# Nanobody variants against the queuosine biosynthesis protein QueD

QueD target sequence: MKLGLTTEFDAAHSLPGYQGKCACMHGHTYQVEMVVEGEVGEDGFVIDFYQLKKIIGATLQELDHSCLNDTLPNPTAESIALWIAERLKKEMETTSIKLYSLKLWEGKNKWVLID

Starting nanobody (VHH) sequence: EVQLVESGGGLVQPGGSLRLSCAASGRAISEFVMAWYRQAPGKGRELVAGILKSGTTNYADSVKGRFTISRDNAKNTLYLQMNSLRPEDTAVYYCVAGSMIYSSDNPQIFMFNAYWGQGTLVTVSS

Predicted structure:
Amino acid sequence: MKLGLTTEFDAAHSLPGYQGKCACMHGHTYQVEMVVEGEVGEDGFVIDFYQLKKIIGATLQELDHSCLNDTLPNPTAESIALWIAERLKKEMETTSIKLYSLKLWEGKNKWVLID
Amino acid sequence: EVQLVESGGGLVQPGGSLRLSCAASGRAISEFVMAWYRQAPGKGRELVAGILKSGTTNYADSVKGRFTISRDNAKNTLYLQMNSLRPEDTAVYYCVAGSMIYSSDNPQIFMFNAYWGQGTLVTVSS
Repeated sequence: MKLGLTTEFDAAHSLPGYQGKCACMHGHTYQVEMVVEGEVGEDGFVIDFYQLKKIIGATLQELDHSCLNDTLPNPTAESIALWIAERLKKEMETTSIKLYSLKLWEGKNKWVLID
Repeated sequence: EVQLVESGGGLVQPGGSLRLSCAASGRAISEFVMAWYRQAPGKGRELVAGILKSGTTNYADSVKGRFTISRDNAKNTLYLQMNSLRPEDTAVYYCVAGSMIYSSDNPQIFMFNAYWGQGTLVTVSS
């Protein structure tokens, strides 16, 4: 069974050309769509939705209201999406679920899909 | 671990058809993005067709309208129907299972963490 959760975070990065520093920062709202998969347990749940929100929240807390250049050497939308997916997979190693797909929007028109 | 075994390759005349099959074992193909790659003699491997976990398909421009990728999750098998075959379709065809990244700015599918079959030879000649 699959469960989906959409959430957002705000962060900044330097402009294209990589010569820019944090002083040339632009802020973005990033929308994250996370789909997870797992078996329905004896209690009728795949996972508690509150627990699922905590997993994604912990990962995004490191990015939210931050300069992405401090966390990522090259904060392209692709590298941000890969970083989020890898951290989610690690968080889920001790759970009954696995990451099925991740979609990241940077603004309205630019998106990356990891499937 | 997943193991992938291709079959259905062979010699065919130009304009002919072949159906490739890829039998998977160890894990369900529904867990992966599945794809067919090919490698012509002296060339690099190129993506032919892909099918996402959702069932959405993608094709190389050189095969659009002629090739059809499909999957049967119950049989744990991936297929490639190849119609209107041309001499330039001559290659070793590989079944691939893995993850992919795809962006709106760069629509090329890039596969990673991938398992590869051993390949099946398709020869198109008179």

The site on QueD combines helical residues (E78, L82, E86, K89), strand residues (K98, Y100 and K110 through D115) and the loop residue N109. Numbering is sequential along each chain and follows no antibody scheme.

Nothing here is measured: structures and binding effects alike are computational predictions. Each candidate is made from, and compared with, the best design so far, called the template. The first template is the starting nanobody, whose placement on QueD is uncertain.

## The binding loops

The first candidate carries E31W in CDR1 and K53Y in CDR2; predicted binding is diminished. Two charged side chains become aromatic, but neither design docks reliably, so contacts cannot explain the decline.

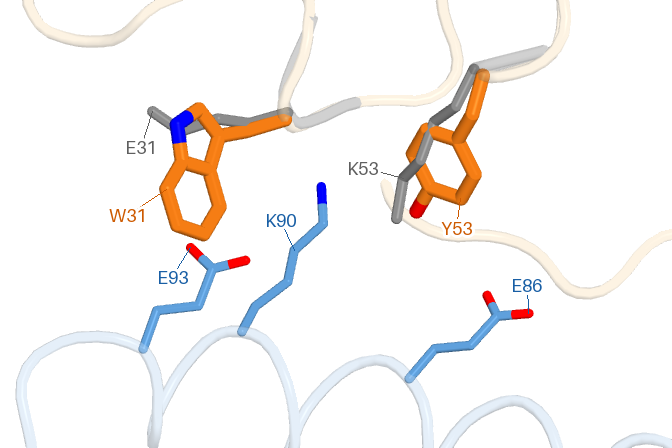
E31W and K53Y near target E86, K90 and E93, with the old binder laid onto the new pose, old side chains gray, new ones orange and target residues blue. These views use one predicted model apiece and draw its polar contacts as dashes; some don't hold up in repeat predictions, and the text doesn't count them.

Benchmarked against the template, the M100K/S104V candidate ranks lower for predicted binding. These CDR3 swaps add a charge and remove a hydroxyl, and the pose stays unresolved.

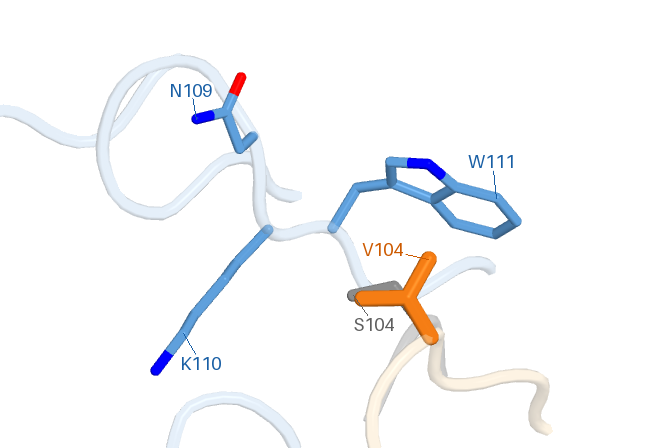
S104V beside target N109, K110 and W111.

With S103P in CDR3, modelled affinity probably sinks below the template's. Proline restricts the loop backbone, but no dependable pose emerges to show what that costs.

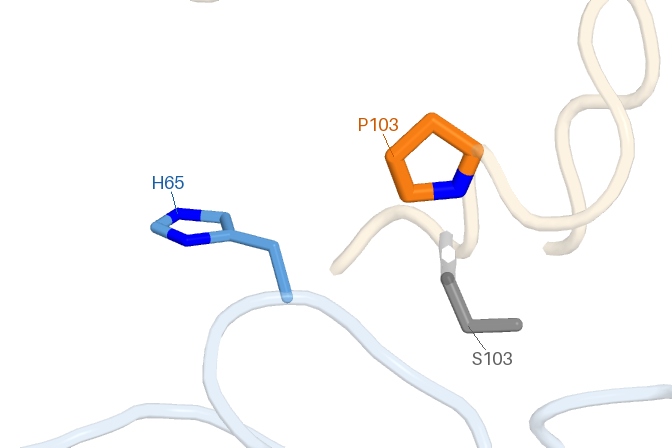
S103P near target H65, with the old binder laid onto the new pose.

## CDR3 and the target strand

The next swap is Y102I; predicted binding is enhanced. The nanobody now has a credible pose, in which its I102 rests against target L113 and the two backbones share a hydrogen bond. Isoleucine's preference for extended backbones may help this pairing. The candidate becomes the template.

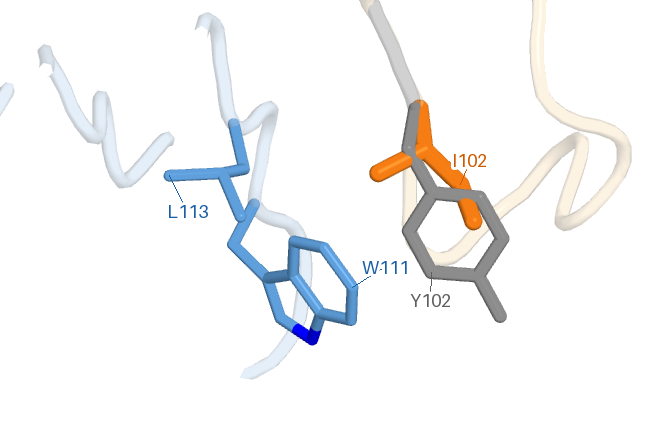
Y102I beside target W111 and L113.

Against this template, I102R ranks far lower for predicted binding. The pose that provided the packing and hydrogen bond at target L113 is no longer reliable. A long, charged side chain seems ill suited to this nonpolar patch.

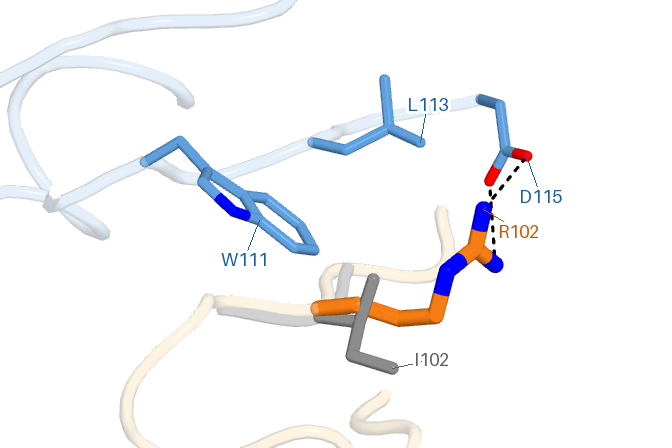
I102R with target W111, L113 and D115.

With M100A and I102Y together, computed affinity probably rises above the template's. Binder A100 gives up methionine's packing on target L113 and D115 but retains the backbone hydrogen bond to D115. The restored Y102 keeps both interactions with L113 and also reaches target W111, while binder S103 loses a hydrogen bond to target E78.

This candidate becomes the template. It differs from the start only by M100A, so alanine is favored over methionine when tyrosine occupies 102, perhaps because the smaller residue lets the loop settle against the strand.

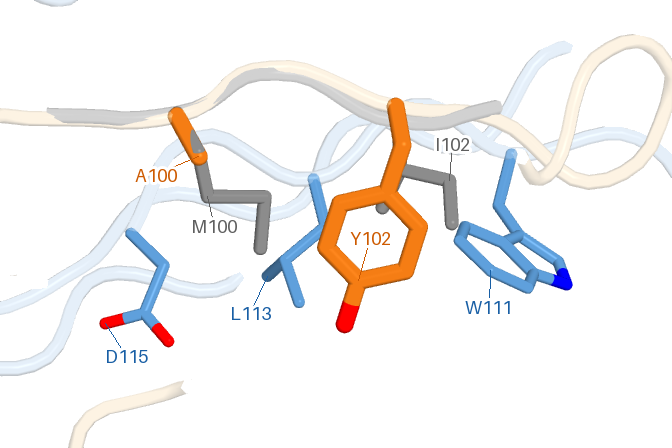
M100A and I102Y along target W111, L113 and D115.

The following candidate carries S104G; predicted binding is sharply diminished. Binder S104 lies against target W111 and forms hydrogen bonds to its backbone, including one between main chains. With glycine, the nanobody has no clear placement, plausibly because the side chain is gone and the loop is more flexible.

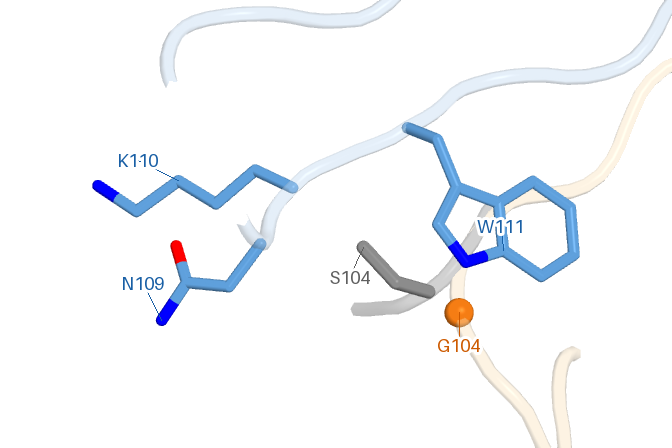
S104G beside target N109, K110 and W111.

## Around target D115

Compared with the template, the candidate pairing V33K in CDR1 with S99R in CDR3 ranks far lower for predicted binding. Binder V33 originally packs against target D115, which S99 only grazes. Positive charges might seem suited to an aspartate, yet the pose becomes uncertain. Crowding is possible, though neither swap can be blamed alone.

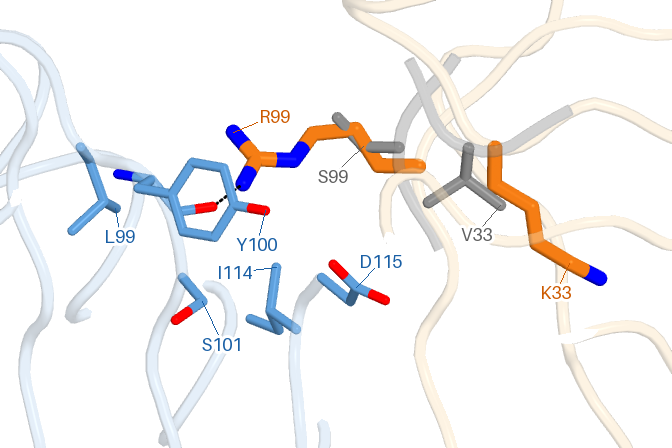
V33K and S99R with target L99, Y100, S101, I114 and D115.

The modelled affinity of A100D probably falls far below the template's. Alanine's backbone bonds to target D115, whereas the aspartate variant finds no convincing pose. Repulsion between the two carboxylates is a reasonable explanation.

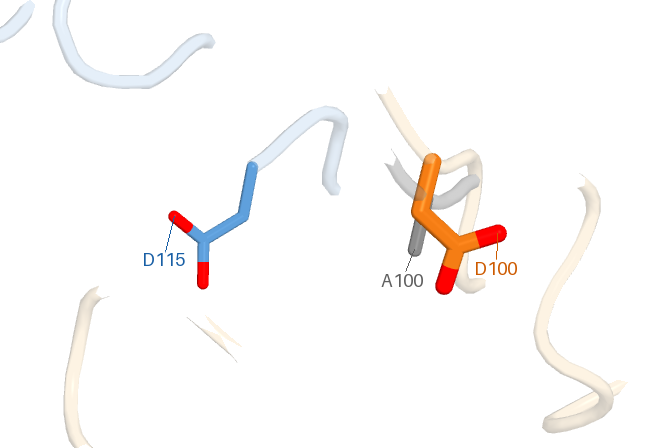
A100D beside target D115.

At the same position comes A100P; predicted binding is greatly diminished. Docking is again uncertain. Proline lacks an amide hydrogen and constrains the chain, either of which could disrupt backbone pairing with target D115.

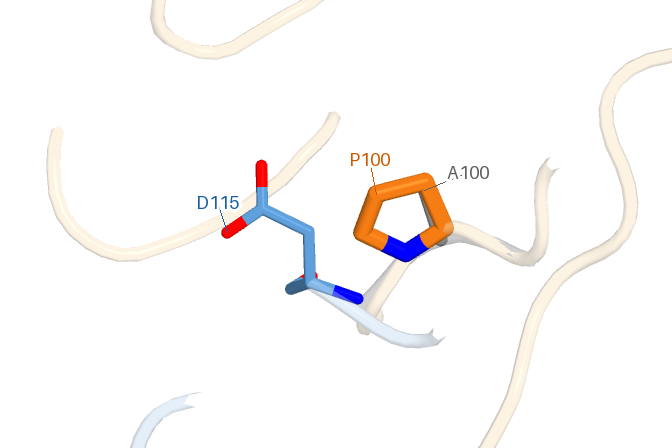
A100P beside target D115.

Set against the template, V33M/S99E ranks lower for predicted binding. Binder E99 trades serine's marginal contact with target D115 for a salt bridge to target K89, but M33 loses valine's packing on D115 and finds no lasting partner. The new bridge apparently does not offset the costs of the pair.

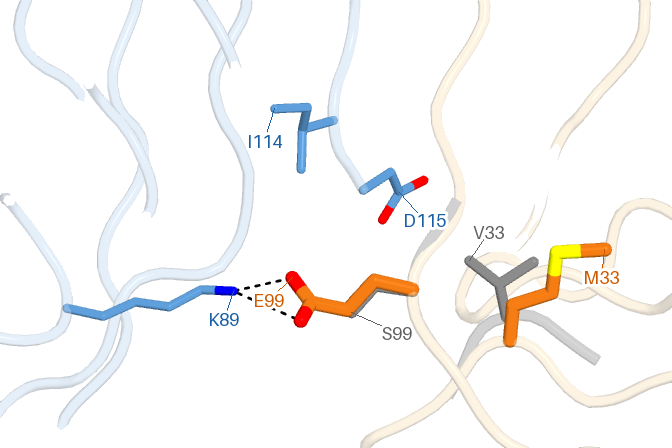
V33M and S99E with target K89, I114 and D115.

## Between strand and helix

With Y102I and S103T, expected affinity probably stays level, and the template is retained. Binder I102 keeps tyrosine's contacts with target W111 and L113, including the backbone bond. T103 touches target V112, as serine does, and adds E78, while binder I101 loses contact with both. Packing thus seems to be redistributed without net gain.

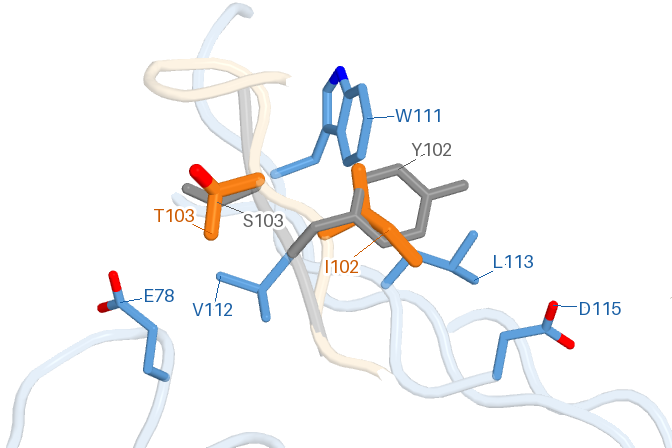
Y102I and S103T with target E78, W111, V112, L113 and D115.

Another CDR3 candidate carries I101M; predicted binding is diminished. Both side chains touch target E78, L82, V112 and I114, so the contacts do not explain the difference. The branched, less flexible isoleucine may fit more snugly between helix and strand.

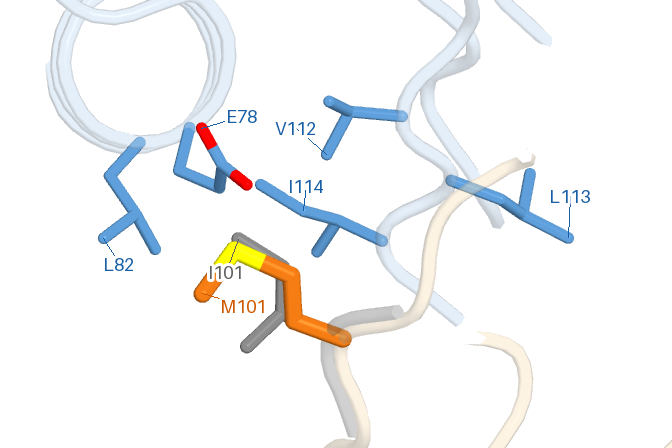
I101M among target E78, L82, V112, L113 and I114.

Benchmarked against the template, S103R ranks lower for computed binding. Arginine packs against target E78 and forms a salt bridge with it, but abandons serine's contact with target V112. A small residue close to the strand appears more useful here than a charge pair.

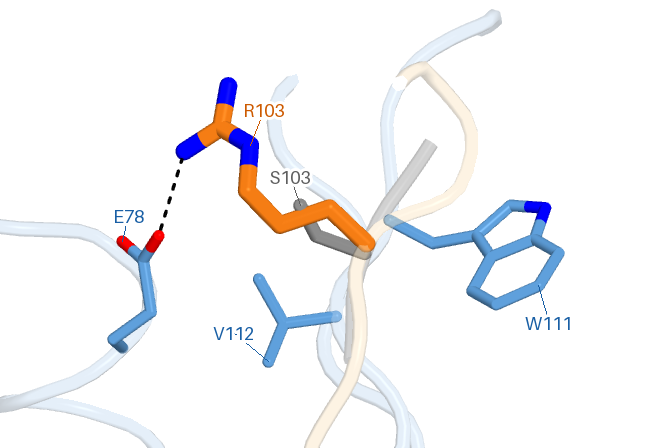
S103R with target E78, W111 and V112.

With F110R, further along CDR3, predicted affinity probably rises above the template's. The phenylalanine has no persistent contact with QueD, whereas arginine forms a salt bridge to target E78, and binder S103 regains its hydrogen bond to that glutamate. From this position, a positive charge seems able to reach E78 without sacrificing an existing contact. The swap is carried into the template.

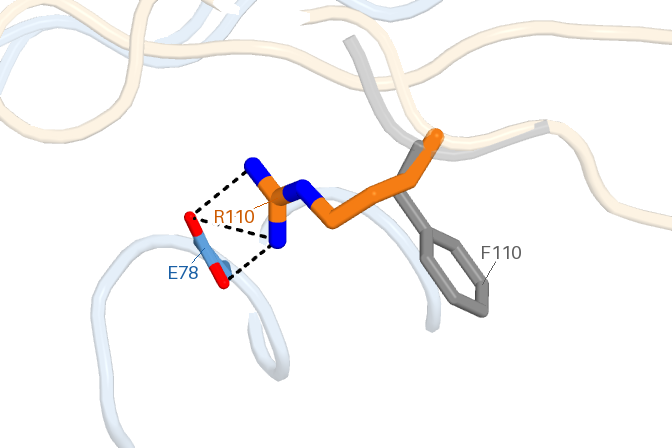
F110R beside target E78.

## The flanks of the interface

The next candidate combines K53R in CDR2 with F112I in CDR3; predicted binding is preserved, and the template stays. Like lysine, R53 bonds to the backbone of target Y100, forms a salt bridge with D115 and packs against both. Binder I112 only brushes target L82 and I114, where phenylalanine sits firmly, and the bond from binder S103 to target E78 disappears. The contacts leave unclear why these losses are tolerated.

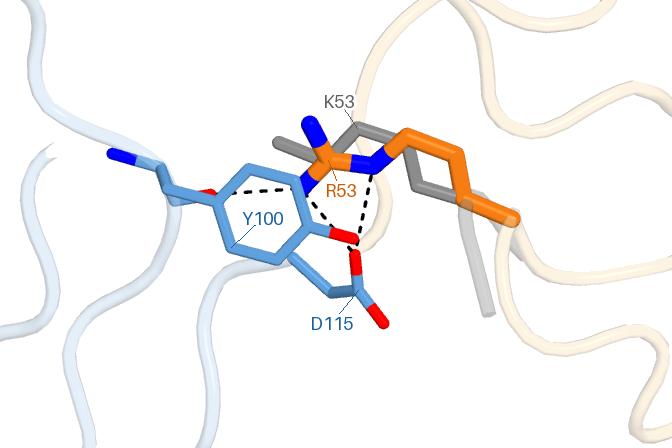
K53R with target Y100 and D115.

Relative to the template, S103K/F112W ranks far lower for predicted binding. Binder K103 replaces serine's hydrogen bond to target E78 and contact with V112 with packing and a salt bridge on E78, while binder R110 loses its own bridge. W112 keeps the contacts with target L82 and I114 and adds A85. Competition for E78 is plausible, but tryptophan's bulk may also contribute.

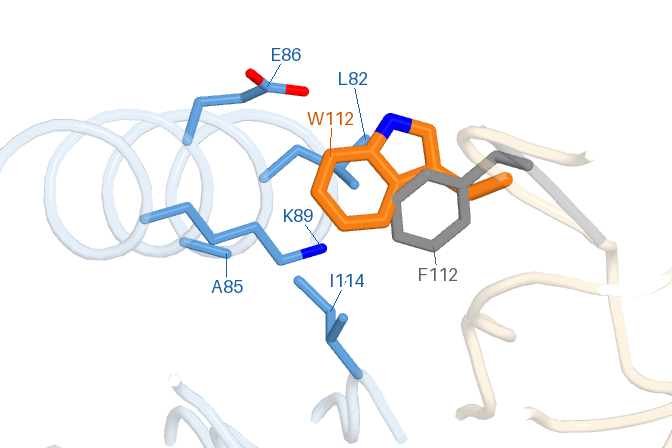
F112W among target L82, A85, E86, K89 and I114.

The modelled affinity of S99H probably stays level with the template's. Histidine, like serine, only skims target D115, and the swap is not carried forward.

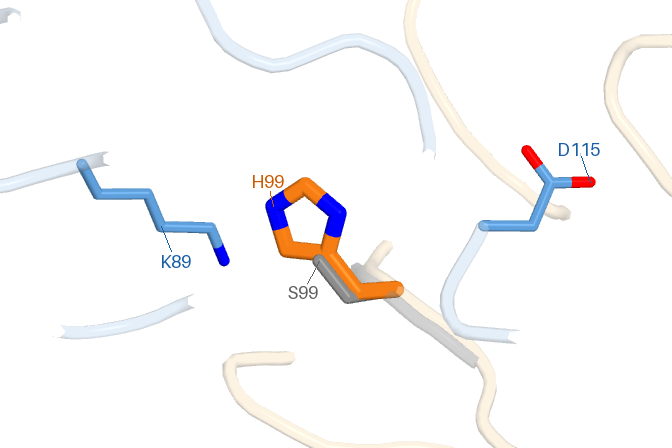
S99H with target K89 and D115.

## The interface as a whole

The best design is the start with M100A and F110R. It ranks far above the start for predicted binding, and its interface is modelled with moderate confidence.

Final nanobody sequence: EVQLVESGGGLVQPGGSLRLSCAASGRAISEFVMAWYRQAPGKGRELVAGILKSGTTNYADSVKGRFTISRDNAKNTLYLQMNSLRPEDTAVYYCVAGSAIYSSDNPQIRMFNAYWGQGTLVTVSS

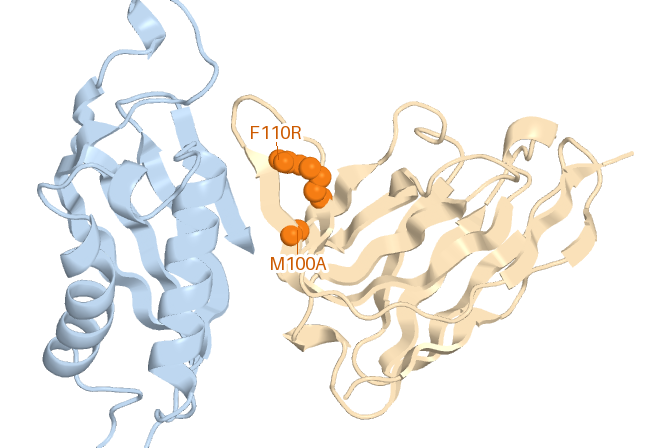
The whole final complex, with QueD pale blue, the nanobody pale orange and the side chains changed by M100A and F110R as orange spheres.

The predictions favor a CDR3 that pairs with the target strand, with binder positions 100, 102 and 104 making backbone hydrogen bonds to target D115, L113 and W111, respectively. They prefer a small alanine at 100, tyrosine or isoleucine at 102 and serine at 104. Between these, a branched hydrophobic residue at 101 spans strand and helix, and a small hydroxyl-bearing residue at 103 sits beside target V112 and E78.

Around this core, arginine is favored at binder 110 to pair with target E78, and either lysine or arginine at 53 meets target D115. The final model also places binder F112 on target L82 and I114, binder V33 on target D115, binder E31 in a salt bridge with target K98, and binder N113 in a hydrogen bond with target E86, although none of these four is tested alone.

The predictions disfavor aspartate or proline at binder 100, methionine at 101, arginine at 102, long positive side chains at 103, glycine at 104, and positive charges placed together at 33 and 99. An added salt bridge appears to help when it leaves the existing packing and backbone pairing intact.